Researcher: How does a small protein grip a surface made largely of strands, where greasy side chains sit among charged groups and backbone atoms needing hydrogen bonds? The target is the Bacteroidota gliding motility lipoprotein GldH.

Target: MTKVSNAETKRKNTENRTGKMKTTTRTKARNKPKGFVFALFILLALCSCDQSKIFEQNVSFPDNIWLTKNKLAFEVVIEDTSSVHNVIFNIRNTDLYKYNNLWLFINTTFPDGTVFNDTIDYALANETGAWLGDGLGGFYGLKVPYRLKVKFPASGTYRFVIQQAMRENKLIGISDFGLRIEKTSI

Starting binder: MPRKFQPPEPKNLEEARKILRSLLESPKSPFTPVFPGEEYPYSSFGEGQKELIEELKKYIEEN

Computed backbone of the complex, before any changes:
Amino acid sequence: MTKVSNAETKRKNTENRTGKMKTTTRTKARNKPKGFVFALFILLALCSCDQSKIFEQNVSFPDNIWLTKNKLAFEVVIEDTSSVHNVIFNIRNTDLYKYNNLWLFINTTFPDGTVFNDTIDYALANETGAWLGDGLGGFYGLKVPYRLKVKFPASGTYRFVIQQAMRENKLIGISDFGLRIEKTSI
Amino acid sequence: MPRKFQPPEPKNLEEARKILRSLLESPKSPFTPVFPGEEYPYSSFGEGQKELIEELKKYIEEN
């Protein structure tokens, strides 16, 4: 129940000197608990934002030029062979990139020394020429899948070596390339 | 307006064989898919990849 008009609350406090009271203690503590609860919520949100990420590394290319000879090497230690993961590339292009696609050579060395090679073509623009990536200032970041919903066959070190396969020694307009591995529930 | 790049041309026989092998073996990746067929990307796409396979076979036969 409340008198209550709820008035008082009172808050009064104190209003108080008459001792109505009961609601007032909640009110003062309410402000403090609200601040504490809000801070706790922010902390929890920060903790949960990227808990699926097990690896992410991005490389920036000087002058936004990816040289053919500049092979990117990512070494990832995997201990978890039972969970499902996504292996993703991060690609960022600029408005100076003149193609709507990007061919890659991908070399993967598994912990047992087995080597696997992929040649893959990724779209960076749609049929009308609009960039698929998100961003401002003429930079467009795109996540593309390399292997989705997979398990790693062994624990140990995996080495991914990525080379641009566009047949231009100086590929203008790719500003960044990265590898991301994240755990997924499917 | 960006234009589509043609598939990569090999520099030599070694590279041609490497690229061809990667194209033919890509579905047999050692990674273990939970749902086969849902995991593999974005080759932009069967026509370009098919054309590159045929061009590489021809290059290897001629060199």

Modeller: All structures and effects here are computed, and none is a binding measurement. Mutations are always in the binder, and the residues they contact are the target's. Each design is compared with the reference, the best so far.

Researcher: Take glycine in place of Lys18, a helix residue with no steady target contact. Does it enhance affinity, reduce it, or neither?

Modeller: It is predicted to be neutral. Glycine makes no steady contact either, so the starting binder remains the reference.

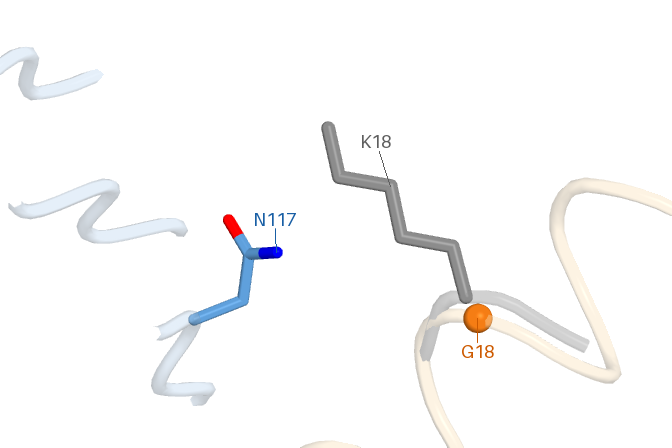
Glycine in place of binder Lys18, with target Asn117; close-ups show old side chains gray, new ones orange and target residues blue. Throughout, dashed lines are the polar contacts of just the one model drawn; the discussion ignores those that don't recur across predictions.

Researcher: Next come glutamine in place of Arg3, tryptophan in place of Pro30 and asparagine in place of Ser44. Arg3 pairs backbones with Lys98 and Asn100, Pro30 rests on Phe110 and Phe116, and Ser44 grazes Asp121. Worth keeping?

Modeller: No, predicted binding declines. The binder has no reliable placement, so the cause is unclear.

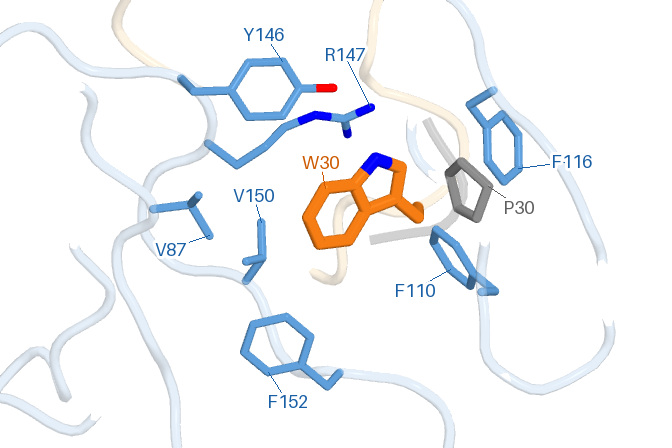
Tryptophan in place of binder Pro30, with target Phe110 and Phe116.

Researcher: What does isoleucine in place of Thr32 do? This loop threonine pairs its backbone with Lys151.

Modeller: It tightens the modelled interaction and enters the reference. The pairing survives, and isoleucine also lies against Lys151 and Pro153, probably covering their nonpolar carbons better than threonine can.

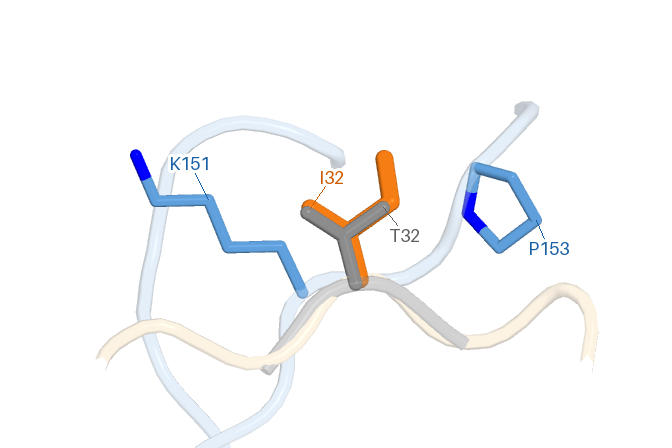
Isoleucine in place of binder Thr32, with target Lys151 and Pro153.

Researcher: Consider proline in place of Glu25, glycine in place of Ser29 and tyrosine in place of Val34. Glu25 and Ser29 touch Phe116, while Val34 touches Val84 and pairs backbones with Lys149. Stronger or weaker?

Modeller: Much weaker in the prediction, with no dependable binding position. Proline may disturb the helix, or tyrosine may crowd the site.

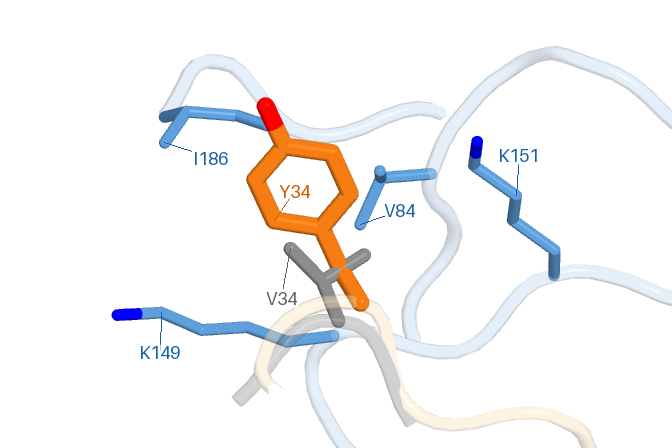
Tyrosine in place of binder Val34, with target Val84, Lys149 and Lys151.

Researcher: How would you classify isoleucine in place of Phe35 with serine in place of Tyr42? Phe35 leans on Lys149, and Tyr42 has no steady partner.

Modeller: As strongly affinity-enhancing in the model, so both join the reference. Neither new residue holds the target steadily, but binder Pro7 gains packing on Arg167 and binder Gly48 a backbone hydrogen bond to Asp121. The benefit may be indirect, through loop shape.

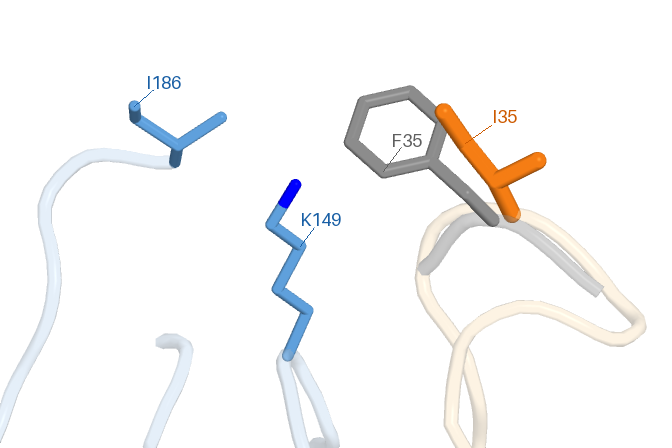
Isoleucine in place of binder Phe35, with target Lys149 and Ile186.

Researcher: Would proline in place of Glu25 and glutamate in place of Pro41 be worth adopting? Glu25 now just brushes Phe116, and Pro41 nestles against Pro145, Tyr146 and Leu148.

Modeller: No, predicted binding falls sharply. Pro25 has no steady contact, and Glu41 retains only Pro145. A charge may suit that nonpolar patch poorly, though proline could also strain the helix.

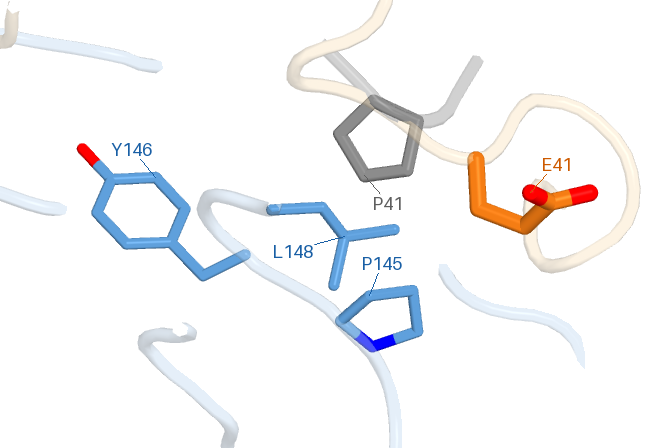
Glutamate in place of binder Pro41, with target Pro145, Tyr146 and Leu148.

Researcher: What about leucine in place of Phe31, whose ring sits among Phe110, Arg147, Val150, Phe152 and Phe160?

Modeller: It greatly loosens the modelled interaction. Leucine keeps the other neighbours but misses Phe160, suggesting that this aromatic pocket needs a larger side chain to fill it.

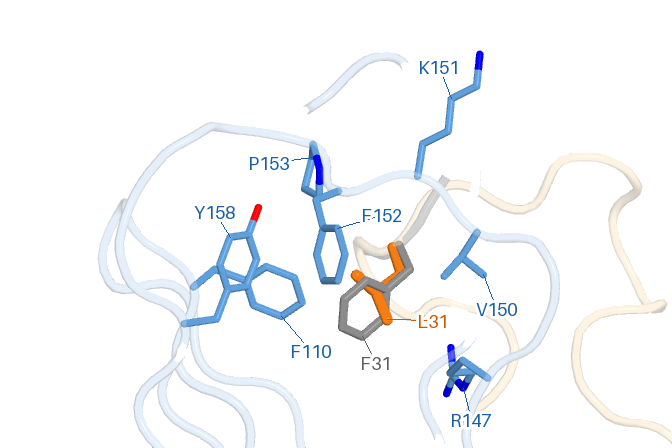
Leucine in place of binder Phe31, with target Phe110, Val150 and Phe152.

Researcher: Now asparagine in place of Ser26, isoleucine in place of Pro30 and aspartate in place of Gly46. Ser26 hydrogen-bonds to Asp118 and Arg147, Pro30 touches Phe110 and Phe116, and Gly46 pairs backbones with Asp121. Which way does binding go?

Modeller: It is predicted to weaken greatly, and the binder's position becomes uncertain. Repulsion between binder Asp46 and target Asp121 is one possibility.

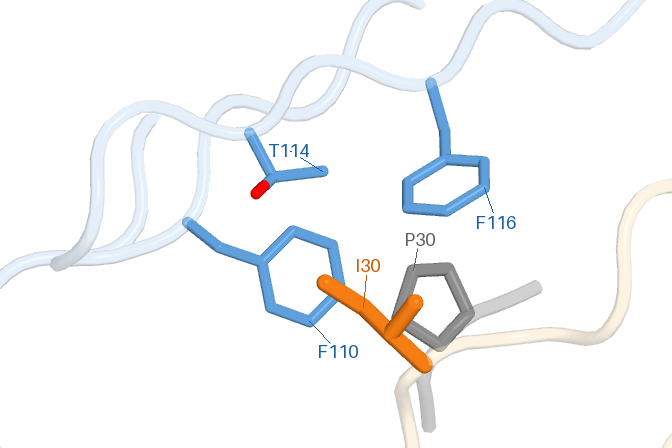
Isoleucine in place of binder Pro30, with target Phe110, Thr114 and Phe116.

Researcher: Classify tyrosine in place of Ser29, which touches Phe116, together with tryptophan in place of Val34, which touches Val84 and bonds to Lys149.

Modeller: Strongly affinity-reducing, by prediction, without a trustworthy bound arrangement. Both designs with a ring at binder position 34 fare badly, but both also alter Ser29.

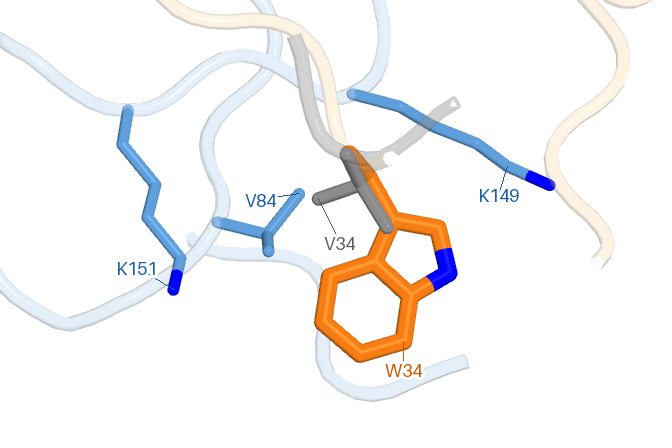
Tryptophan in place of binder Val34, with target Val84, Lys149 and Lys151.

Researcher: Is glutamate in place of Lys4 worth keeping? The lysine lies against Tyr99.

Modeller: No, computed binding drops steeply. Glutamate keeps Tyr99 and pairs backbones with Lys98 and Asn100, but binder Phe5 and Pro7 lose Trp103, and binder Pro8 loses Phe105. Reversing the charge may shift this whole segment.

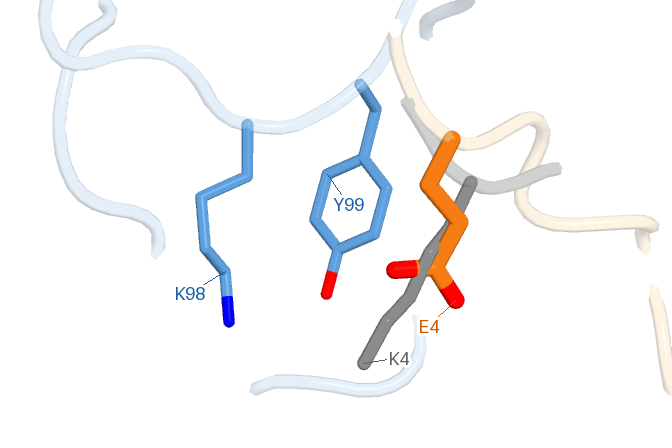
Glutamate in place of binder Lys4, with target Lys98 and Tyr99.

Researcher: What happens with isoleucine in place of Lys4, glutamine in place of Pro7 and tyrosine in place of Glu38? Lys4 touches Tyr99, Pro7 touches Trp103 and Arg167, and Glu38 forms a salt bridge with Lys149.

Modeller: The predicted interaction loosens greatly. Ile4 pairs backbones as glutamate does, Gln7 loses Trp103, and Tyr38 trades the salt bridge for packing on Leu148 and Lys149. Any of these could contribute.

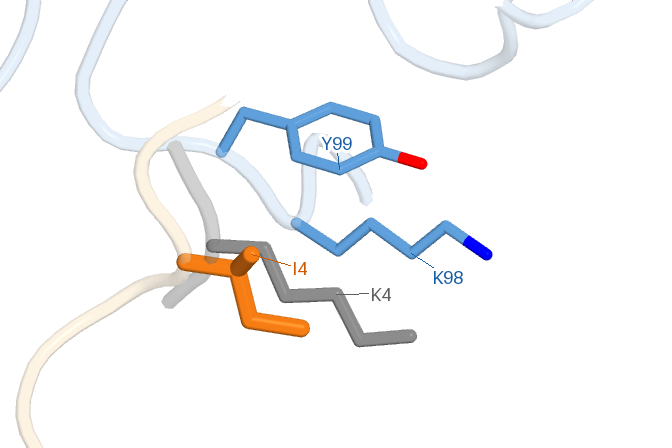
Isoleucine in place of binder Lys4, with target Lys98 and Tyr99.

Researcher: Does phenylalanine in place of Leu23, with lysine in place of Glu47, strengthen or weaken binding? Leu23 rests on Thr119, and Glu47 grazes Asp121.

Modeller: It is predicted to weaken it. Phe23 reaches Trp103 and Lys47 still only grazes Asp121, while binder Ser22 loses packing on Asn117 and Asp118. The larger ring may displace the helix.

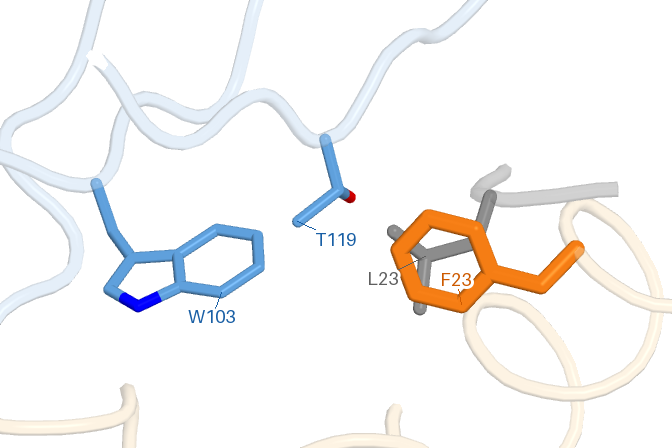
Phenylalanine in place of binder Leu23, with target Trp103 and Thr119.

Researcher: Classify serine in place of Phe5, asparagine in place of Tyr40 and asparagine in place of Gly46. Phe5 touches Asn101 and Trp103, Tyr40 touches Arg147, and Gly46 pairs backbones with Asp121.

Modeller: Affinity-enhancing, as modelled, and all three enter the reference. Ser5 hydrogen-bonds to Asn101 and contacts Tyr99 and Met166, Asn46 bonds to the Asp121 backbone, and Asn40 makes only glancing contact. Better polar pairing may outweigh the lost rings, though no mutation can be credited alone.

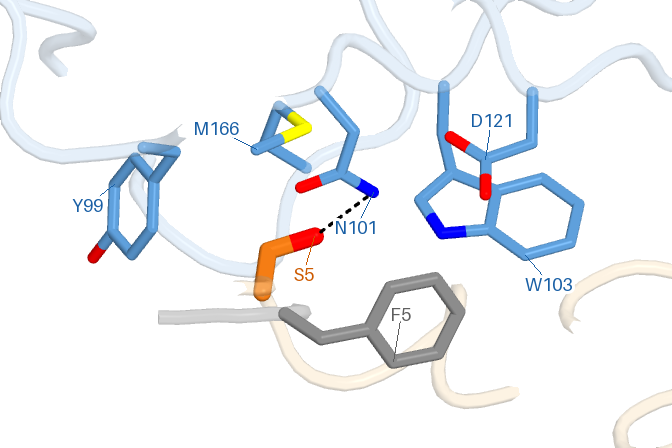
Serine in place of binder Phe5, with target Tyr99, Asn101, Trp103 and Met166.

Researcher: Should we adopt glutamine in place of Lys4, which now only skims Tyr99, Asn100 and Asn101?

Modeller: No, predicted binding declines. The contacts are unchanged and do not explain it, though the lost positive charge might.

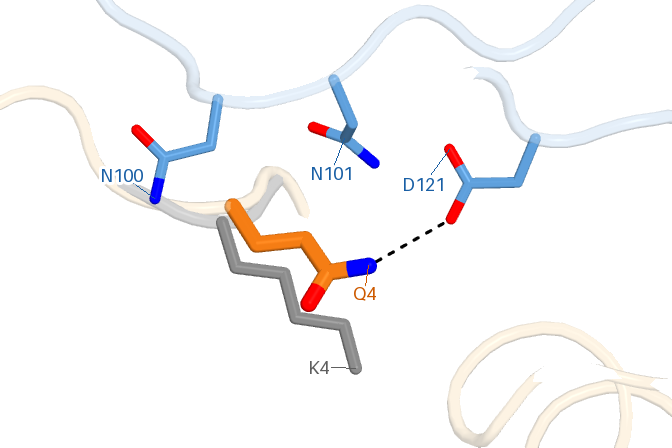
Glutamine in place of binder Lys4, with target Asn100, Asn101 and Asp121.

Researcher: What do leucine in place of Phe45 and methionine in place of Leu52 do? Phe45 has no steady target contact, and Leu52 lies on Trp103.

Modeller: They loosen the modelled interaction considerably. Leu45 stays clear and Met52 keeps Trp103, yet side-chain hydrogen bonds from binder Ser5 to Asn101 and binder Ser26 to Arg147 disappear. The binder's own packing may have shifted.

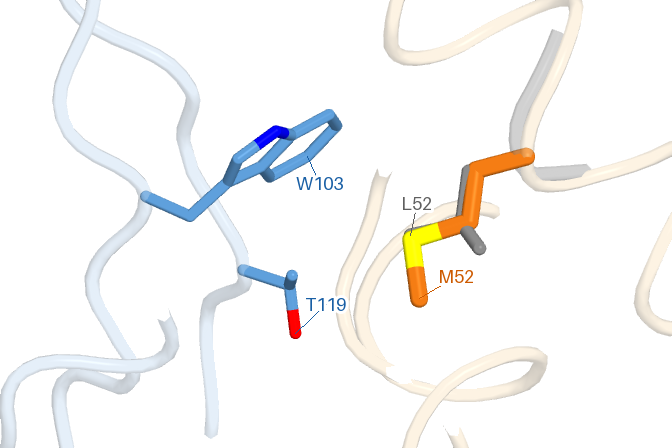
Methionine in place of binder Leu52, with target Trp103 and Thr119.

Researcher: Take phenylalanine in place of Pro7 with leucine in place of Phe31. Pro7 touches Trp103 and bonds to Arg167, while Phe31's pocket now includes Thr108 and Tyr158. Stronger or weaker?

Modeller: Predicted to be weaker. Phe7 keeps Trp103 but loses the Arg167 bond. Leu31 misses Thr108, Tyr158 and Phe160, again suggesting an underfilled pocket.

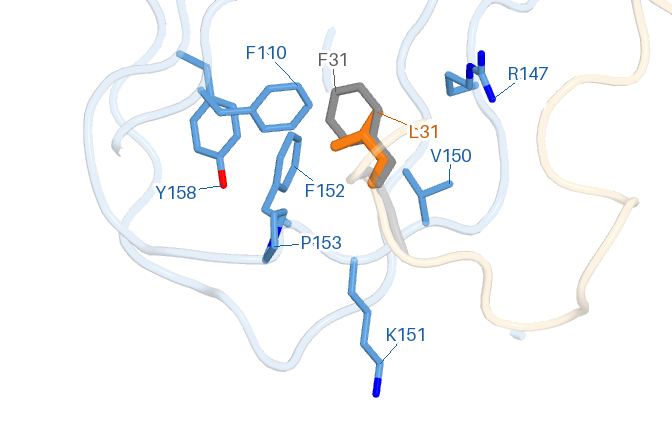
Leucine in place of binder Phe31, with target Phe110, Phe152 and Tyr158.

Researcher: How would you classify glutamate in place of Lys4, leucine in place of Phe45 and methionine in place of Leu52? Lys4 skims Tyr99, Asn100 and Asn101, Phe45 has no steady partner, and Leu52 touches Trp103.

Modeller: As strongly affinity-reducing in the prediction. Leu45 and Met52 behave as before, Glu4 sits near the like-charged Asp121, and binder Glu9 loses its salt bridge to Arg167. Repulsion may add to an already unfavorable pair.

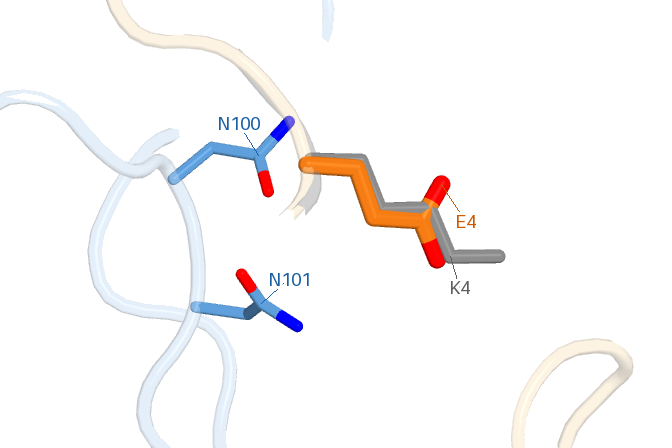
Glutamate in place of binder Lys4, with target Asn100 and Asn101.

Researcher: Which design is best overall?

Modeller: The one carrying Ser5, Ile32, Ile35, Asn40, Ser42 and Asn46. It is predicted to bind far better than the start, with a confidently modelled interface.

Final binder: MPRKSQPPEPKNLEEARKILRSLLESPKSPFIPVIPGEENPSSSFNEGQKELIEELKKYIEEN

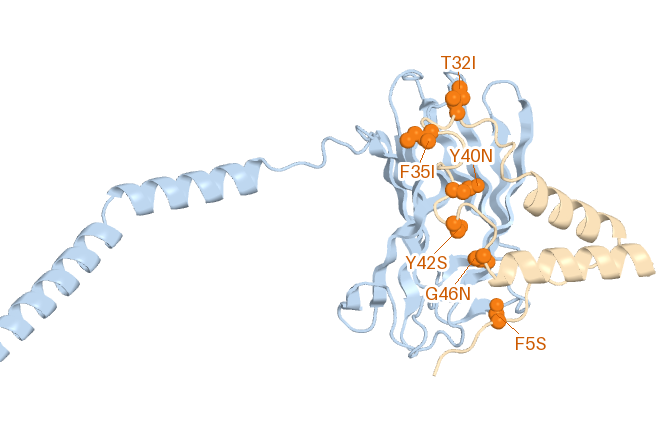
The final complex, with the target pale blue, the binder pale orange and side chains that differ from the start as orange spheres.

Researcher: What does this target want from a binder?

Modeller: The predictions favor phenylalanine at binder position 31 to fill the aromatic pocket, isoleucine at 32 against target Lys151 and Pro153, and lysine at 4. Those preferences rest on single mutations.

Less certainly, they favor binder prolines at 7, 30 and 41 against nonpolar patches, and small polar side chains at 5, 26 and 46 for hydrogen bonds. Binder Arg3, Ile32 and Val34 supply backbone pairing with the target. The predictions argue against shrinking binder Phe31 or putting an acid at position 4. Combined mutations also suggest avoiding proline at 25, bulky rings at 23 and 34, and replacing Phe45 and Leu52 together.